# Shaping a minibinder against a Clostridiaceae transcriptional repressor

An arginine near the start of a target helix held a positive charge between two acidic side chains of the starting binder. It belonged to a transcriptional repressor from a Clostridiaceae bacterium, whose sequence here may represent a single domain. The binder, 77 residues long, met this target with its first and third helices.

Target sequence: MTDQIKNLKETLQAKNIRLSHQRLKVLEYLAQNKTHPSADEIYSALQKDLPSLSRATVYNTLHMLQEAGLVNVVSIEDSENRYEILTESHGHFQCTSCKKIFDFSLNMKEIESTDLADFEIKERDVYFRGLCPDCCEAGRKTSHK

Starting binder: GREERELKMMNKLDDFFQDAYDKYIDNKENEEETKKELRKIFLERRDELFKGMRKYLNKEKFEDYKEQYYKMMKLIQ

Co-folded model of the target and the binder:
């Protein structure tokens, strides 16, 4: 956790991106909370300790971190965006029942098609949708009744 | 286009507010003098800031930055 934040700060400094006190708190929250929070969830959690924090600061900070390649946006259908620290390439599994998002490892670079041989690929996203283990277990219990 | 102009204005507003907050937090040894300086800047720039907000931001973002302005004024009062 602390080492992750240190590396992120070094990356931002190398990109000449100033990390204000409030912007740092947003980054720290994401590093400490792997729950894929929305911007409103981040705002609600942080305003308790930062009464001058605005939603605008949270949204703009997340956008800045995304443009710098440090934060990934996880879109869930037409609902609000969720955010995570960008580390290694990984996929996302969305449970359609509880709406939780789970990370899983994969080698994105091995996902290729000869149909794209002459294309410049700038972004790769892998999403699976289905039921997480807890919701699968819950469904089995209700089915046996 | 229009979305790019809105983003540019948001970045300018956010930089202004973050610079002010950092100055306040980083100068606790001179807190009252720093508050005076920031209050002066906020009052002097109020009309310019709100004119930019009205011209470039949609209603939701305008209200967010308006709220931030008054939250900062309360902090440095």
């Amino acid at each position: 956790m602390t080492d992750q934040i240190k590396n992120l700060k070094e990356t931002l400094q190398a990109k000449n991106i100033r990390l204000s006190h409030q912007r740092l708190k947003v980054l720290e929250y994401l590093a400490q909370n792997k729950t894929h929070p929305s911007a409103d969830e981040i705002y609600s959690a942080l305003q308790k300790d930062l009464p001058s924090l605005s939603r605008a600061t949270v949204y703009n900070t997340l956008h800045m971190l995304q443009e710098a390649g440090l934060v990934n946006v996880v879109s869930i259908e037409d609902s609000e965006n969720r955010y995570e620290i960008l580390t290694e390439s990984h996929g996302h599994f969305q449970c359609t029942s509880c709406k939780k998002i789970f990370d899983f490892s994969l080698n994105m670079k091995e996902i290729e098609s000869t149909d794209l041989a002459d294309f410049e690929i700038k972004e790769r996203d892998v999403y699976f949708r289905g039921l997480c283990p807890d919701c699968c277990e819950a469904g089995r219990k209700t089915s046996h009744k | 286009g229009r979305e790019e102009r809105e983003l540019k204005m948001m970045n300018k507003l956010d930089d202004f507010f973050q610079d002010a907050y950092d100055k306040y937090i980083d100068n606790k040894e001179n807190e009252e003098e720093t508050k005076k300086e920031l209050r002066k800047i906020f009052l002097e720039r109020r009309d310019e800031l709100f004119k930019g907000m009205r011209k470039y931001l949609n209603k939701e973002k305008f209200e967010d930055y308006k709220e931030q302005y008054y939250k900062m004024m309360k902090l440095i009062q």

Nothing was measured in a lab: all structures were predicted, and each effect was judged from the computed interface. Every variant was built from and compared with the reference, meaning the best design up to that point.

That arginine, target R23, formed salt bridges with binder D14 and D15. The rest of the first helix reached from target H63 to H21, while the third lay along target S52 to T57.

## D to N at position 64

Binder D64, in the third helix, only grazed target S54, R55 and A56. Replacing it with asparagine was computed to be strongly unfavorable. The variant could not be placed reliably on the target. Asparagine keeps the shape but drops the charge, so attraction to target R55 may have mattered.

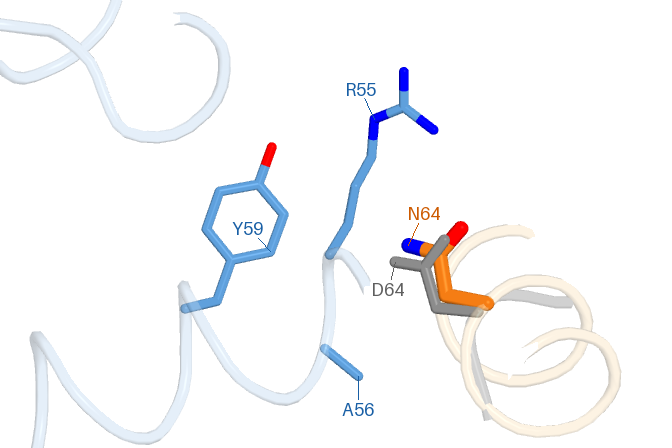
D to N at position 64, laid onto the reference pose near target R55, A56 and Y59, with the old side chain gray, the new one orange and target residues blue. Throughout, dashed lines are the polar contacts of just the one model drawn; a bond that most other predictions lack is treated as absent in the text.

## D to S at position 64

The same lightly touching aspartate became serine, which is smaller and neutral. This was computed to be highly unfavorable, and the binding mode became uncertain. Both neutral replacements thus pointed to a role for the carboxylate.

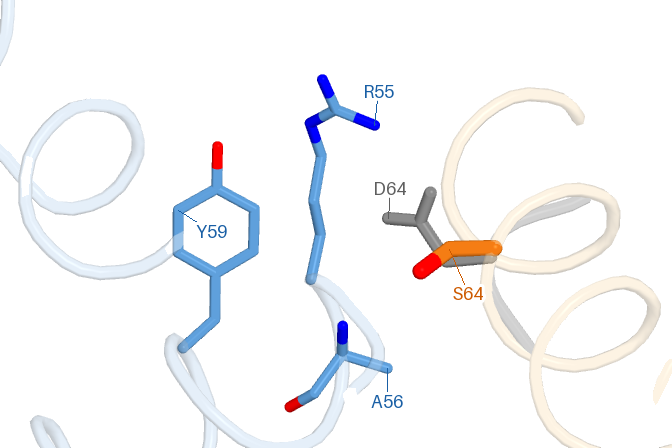
D to S at position 64, laid onto the reference pose beside target R55, A56 and Y59.

## K to W at position 71

Binder K71, further along the third helix, hydrogen-bonded to target Y43 and the backbone of L53, and rested against S52. Tryptophan here was computed to be very unfavorable. No dependable arrangement emerged, perhaps because a rigid ring cannot reach those partners as a flexible amine can.

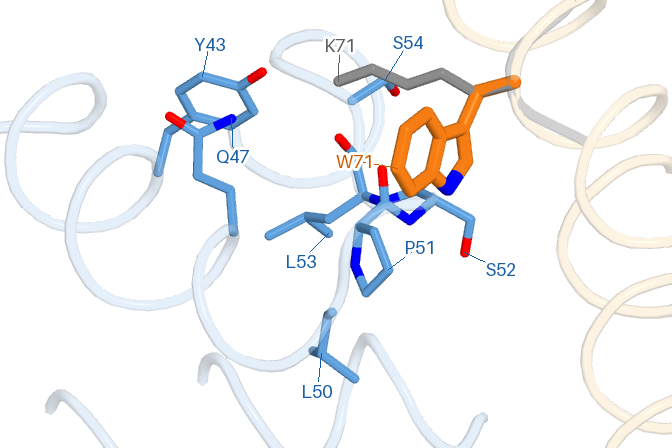
K to W at position 71, overlaid on the reference pose near target Y43, S52 and L53.

## K to E at position 71

Glutamate reversed the charge of the lysine that reached target Y43, S52 and L53. The effect was computed to be sharply unfavorable, leaving the docking unresolved. A carboxylate cannot donate a hydrogen bond to a backbone carbonyl, so this spot plausibly preferred a long, flexible donor.

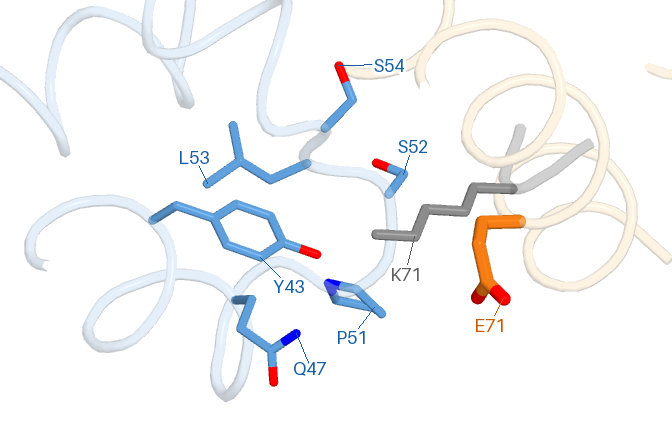
K to E at position 71, with target Y43, S52 and L53.

## D to N at position 19

In the first helix, binder D19 formed a salt bridge with target R18. Its neutral counterpart, asparagine, was computed to be strongly unfavorable. The complex was no longer predicted with confidence, and since the shape hardly changed, the missing charge was the likely cause.

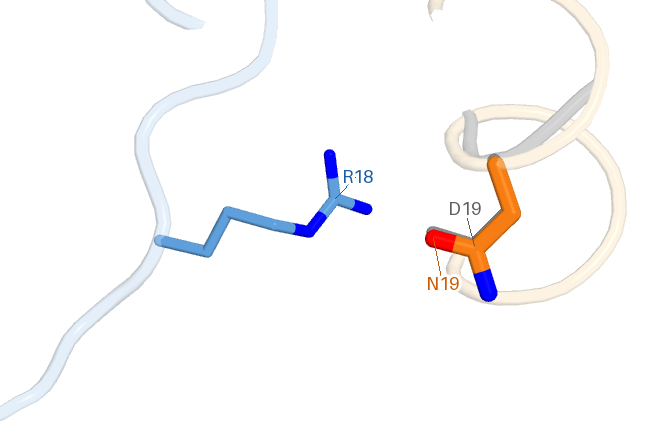
D to N at position 19, laid onto the reference pose next to target R18.

## Q to F at position 68

Binder Q68 sat against target S54 and hydrogen-bonded to both S54 and T57. Substituting phenylalanine was computed to be heavily unfavorable. The binder found no convincing placement, probably because the ring offered these hydroxyls bulk without a hydrogen-bonding partner.

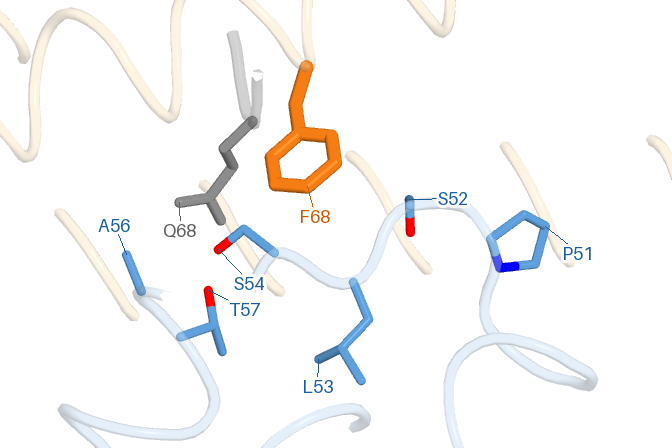
Q to F at position 68, near target S52, S54 and T57.

## M to A at position 72

Binder M72 made only glancing contact with target S52. Trimming it to alanine was computed to be very unfavorable, with no trustworthy complex. So faint a contact does not explain this; the methionine may also have supported the binder's own fold.

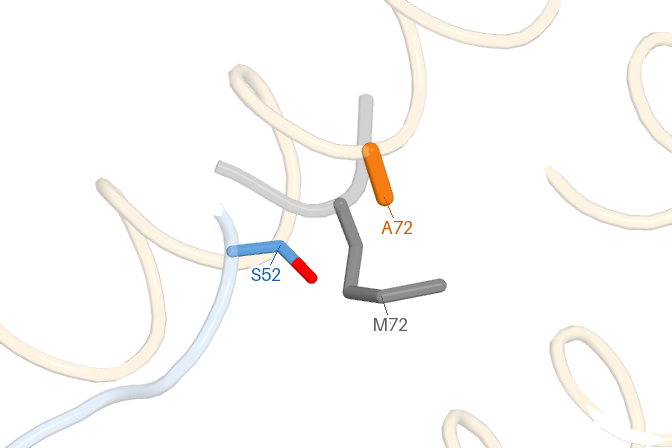
M to A at position 72, opposite target S52.

## Q to N at position 18

Binder Q18, in the first helix, hydrogen-bonded to target S20 and Q22 and leaned on S20. Shortening it to asparagine was computed to be favorable, and this variant became the reference.

N18 kept the S20 contacts but released Q22. Elsewhere, binder Y21 traded target Q22 for L50, and binder D64 gained a hydrogen bond to the backbone of target A56. Binder D14 settled against target T57 while losing its salt bridge to R23. The shorter amide may have let both helices seat differently.

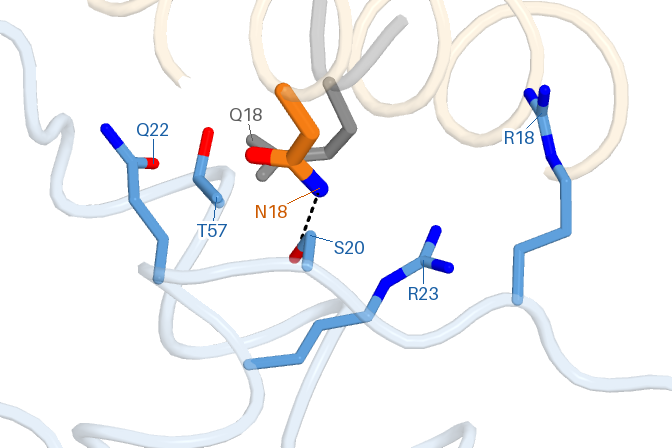
Q to N at position 18, among target S20, Q22 and R23.

## E to Q at position 6, N to L at 18, R to K at 45 and D to E at 64

Binder E6 and R45 had no lasting target partner, N18 hydrogen-bonded to target S20, and D64 to the backbone of target A56. Together, the four changes were computed to be unfavorable.

Q6 and K45 stayed out of contact, and E64 preserved the backbone bond. L18 lay against target S20, Q22 and R23 without a hydrogen bond. Binder I25 left target H21, while binder Y21 regained target Q22. The lost bond to S20 was a plausible cost, but no change was isolated.

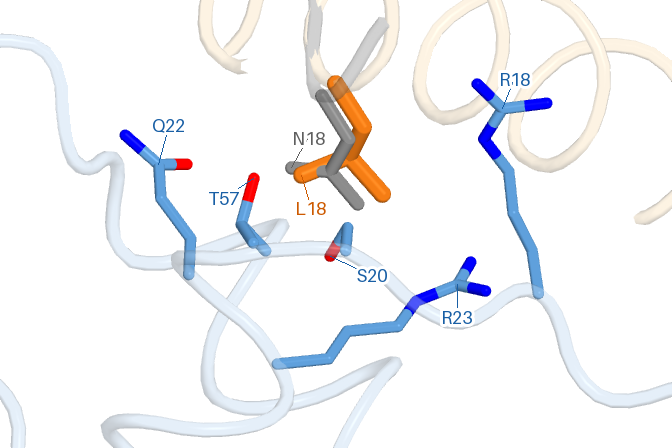
N to L at position 18, with target S20, Q22 and R23.

## L to R at position 75

Near the end of the third helix, binder L75 rested on target P51. Arginine in its place was computed to be strongly unfavorable. It hardly reached the proline, and although binder Y21 picked up target Q22, binder D64 lost its bond to target A56 and M72 its packing against target S52. The nonpolar proline ring probably suited leucine better than a charged group.

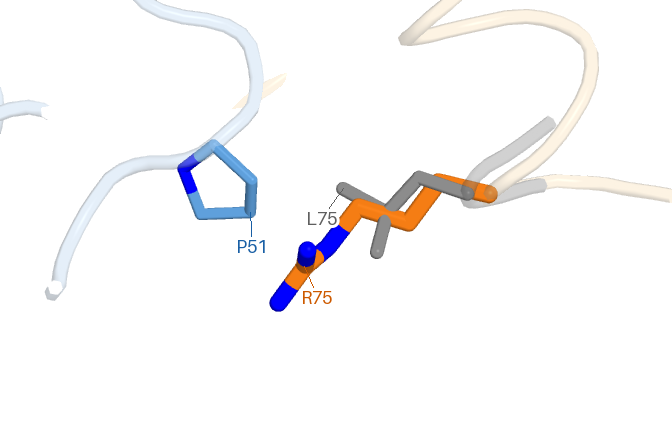
L to R at position 75, facing target P51.

## L to F at position 7

Binder L7 lay against target H63, early in the first helix. Phenylalanine was computed to be favorable and joined N18 in the reference. Its partner was still H63, so the gain presumably came from a broader, flatter surface against the histidine ring.

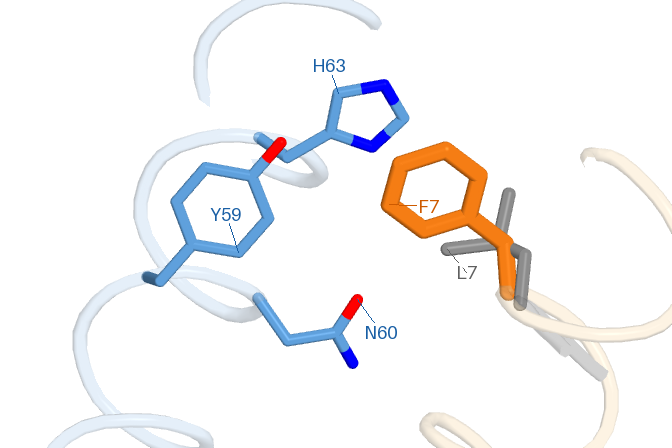
L to F at position 7, beside target Y59, N60 and H63.

## N to E at position 18

Binder N18, nestled against target S20 and hydrogen-bonded to it, became glutamate. The variant was computed to be highly unfavorable. E18 nevertheless kept that bond, touched target Q22 and formed a salt bridge with R23, while binder D15 stopped packing against target R18. Additional contacts did not ensure a better prediction. As with glutamine, the longer side chain may have fitted less well.

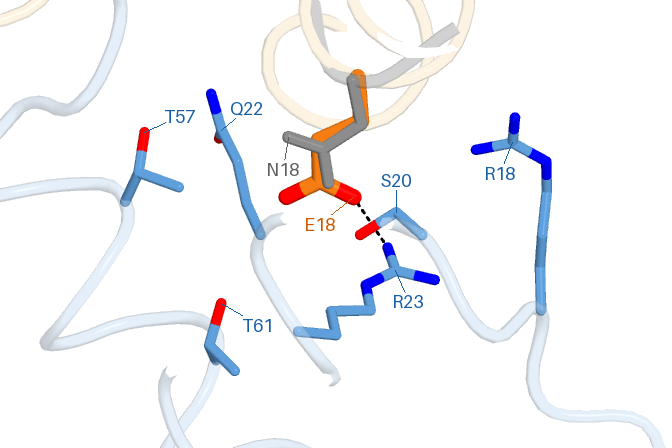
N to E at position 18, near target R18, S20, Q22 and R23.

## N to Y at position 18, I to Y at 25, D to E at 64 and Y to W at 65

Binder N18 engaged target S20, I25 touched target H21, and D64 and Y65 both met target A56. Enlarging all four was computed to be very unfavorable. The binder's position became uncertain. Crowding was a reasonable guess, though it could not be pinned on any single change.

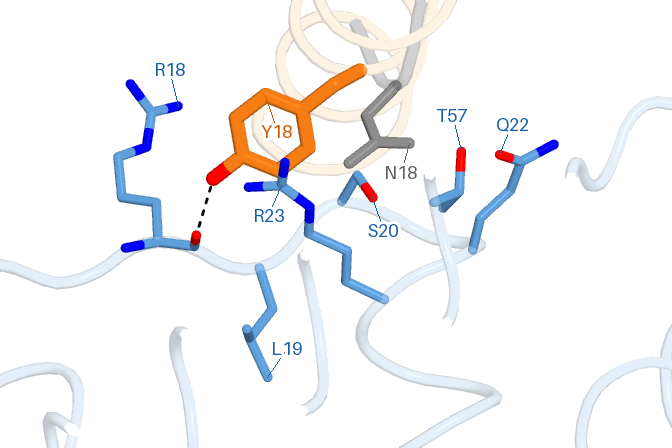
N to Y at position 18, with target S20, Q22 and R23.

## F to N at position 7

Binder F7, resting on target H63, gave way to asparagine. This was computed to be unfavorable. N7 only brushed the histidine, and binder M10 lost its packing against target N60. The order of phenylalanine, leucine and asparagine suggested that this position benefited from a large nonpolar surface.

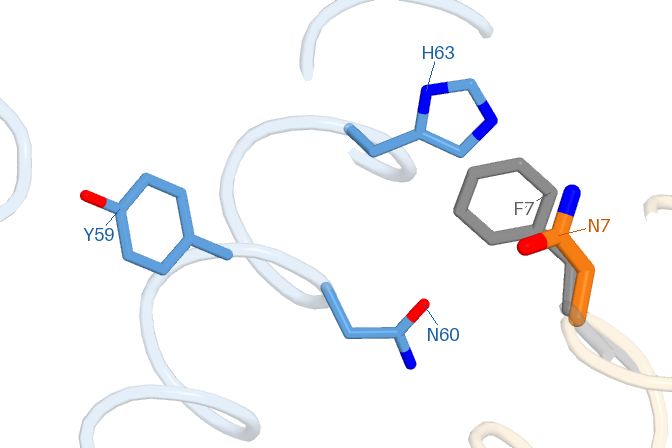
F to N at position 7, near target Y59, N60 and H63.

## N to W at position 11

Binder N11 hydrogen-bonded to target N60. A tryptophan here was computed to be sharply unfavorable. W11 leaned on target M64 instead, while binder D14 gained packing against target N60 and binder Y21 against target Q22. These additions apparently did not make up for the lost pairing of amides.

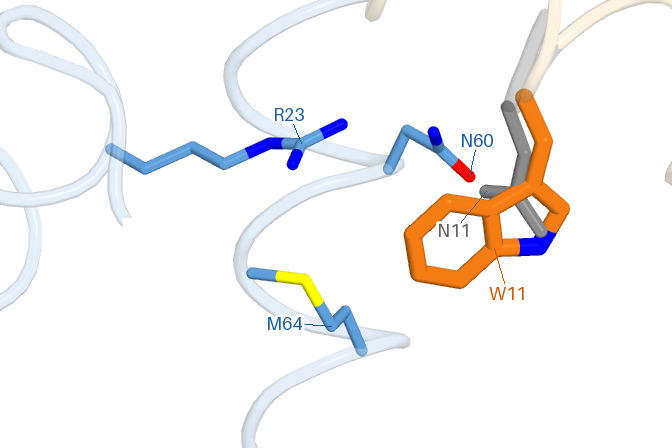
N to W at position 11, among target R23, N60 and M64.

## M to L at position 10

Binder M10 stretched across target A56 and N60. Leucine, though similarly hydrophobic, was computed to be strongly unfavorable. It lost A56 and scarcely met N60, which binder D14 now packed against. A shorter, branched chain probably lacked methionine's reach.

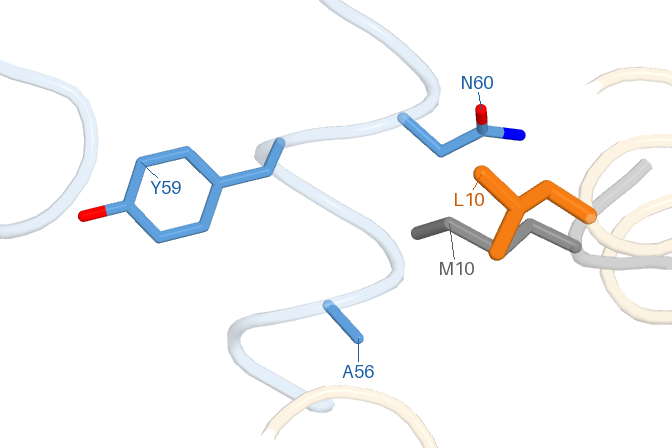
M to L at position 10, with target A56, Y59 and N60.

## M to Y at position 72

Tyrosine replaced binder M72, which lightly touched target S52. The change was computed to be heavily unfavorable. Y72 pressed against S52 and hydrogen-bonded to target Q22, but binder D64 lost its bond to the backbone of target A56. The ring may have displaced the third helix; with alanine also faring poorly, methionine's intermediate size and flexibility seemed to matter.

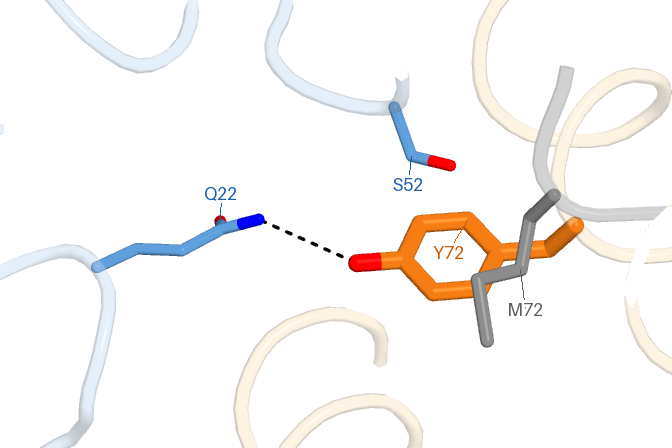
M to Y at position 72, near target Q22 and S52.

## E to M at position 6, D to S at 14, K to L at 61 and Q to E at 68

Binder E6 and K61 made no consistent target contact. D14 hydrogen-bonded to target T57 and N60, and Q68 to target S54, T57 and the backbone of S52. The combination was computed to be favorable, and all four changes entered the reference.

M6 remained out of contact, S14 hydrogen-bonded to target R23, and L61 settled onto target A56. E68 kept the bonds to S54 and T57, as a good acceptor could, and touched S52 without the backbone bond. Binder Y21 also regained target Q22. Covering the small, nonpolar A56 may have helped, but the credit could not be divided.

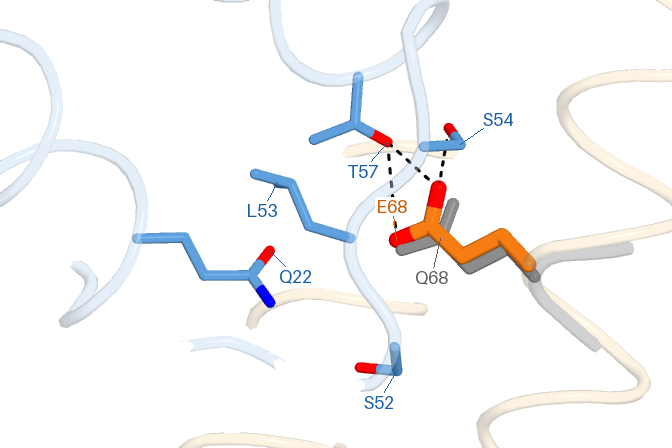
Q to E at position 68, beside target S52, S54 and T57.

## F to Y at position 62

Binder F62, in the third helix, had no regular contact with the target. Adding a hydroxyl was computed to be roughly neutral, and the reference was retained. Y62 also stayed clear of the target, which likely explained the small effect.

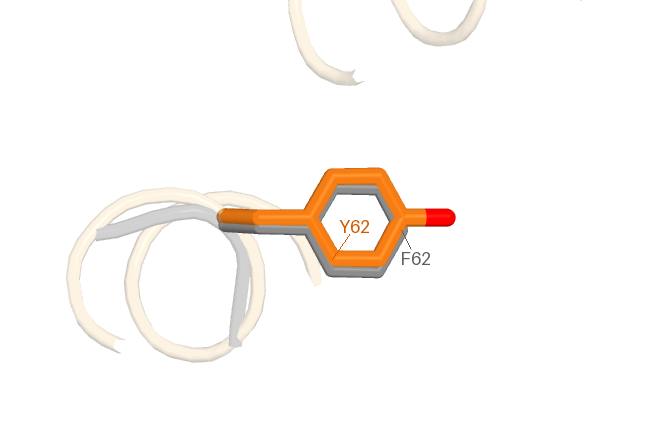
F to Y at position 62, with no target residue close enough to be drawn.

## The resulting design

The best design carried M6, F7, S14, N18, L61 and E68. It was computed to be far more favorable than the start, with a confidently predicted interface.

Final binder: GREERMFKMMNKLSDFFNDAYDKYIDNKENEEETKKELRKIFLERRDELFKGMRKYLNKELFEDYKEEYYKMMKLIQ

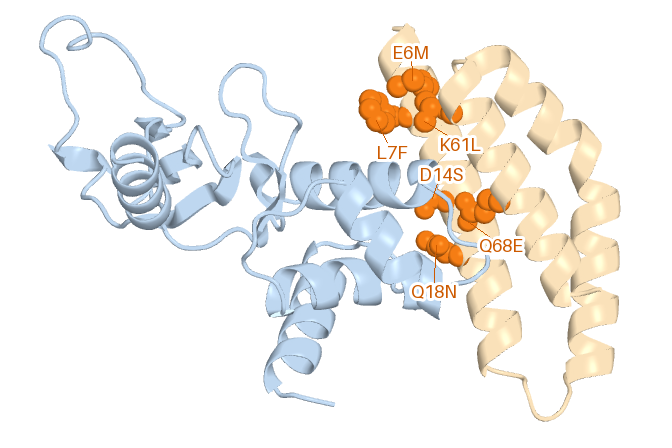
The final complex, with the target pale blue, the binder pale orange and side chains that differ from the start shown as orange spheres.

## What this target wants from a binder

On the binder's first helix, the predictions favored an aromatic ring at position 7 against target H63 and Y59, with methionine at 10 and asparagine at 11 meeting target N60. They preferred a short, neutral amide at 18 for target S20, and an acid at 19 for target R18. Binder D15 bridged target R18 and R23, while binder Y21, D22 and I25 surrounded target H21, though none of these was varied alone.

On the third helix, they favored an acid at 64 near target R55 and A56, and a hydrogen-bond acceptor at 68 for target S54 and T57. Lysine at 71 and methionine at 72 suited target S52, as did leucine at 75 for target P51. Support for M6, S14, L61 and E68 came only as a group.

The predictions argued against neutralizing binder D19 or D64, lengthening N18, shortening M10 or M72, and placing a charge against target P51. Bulky rings at 11, 68, 71 and 72 were also disfavored, even where they made new contacts.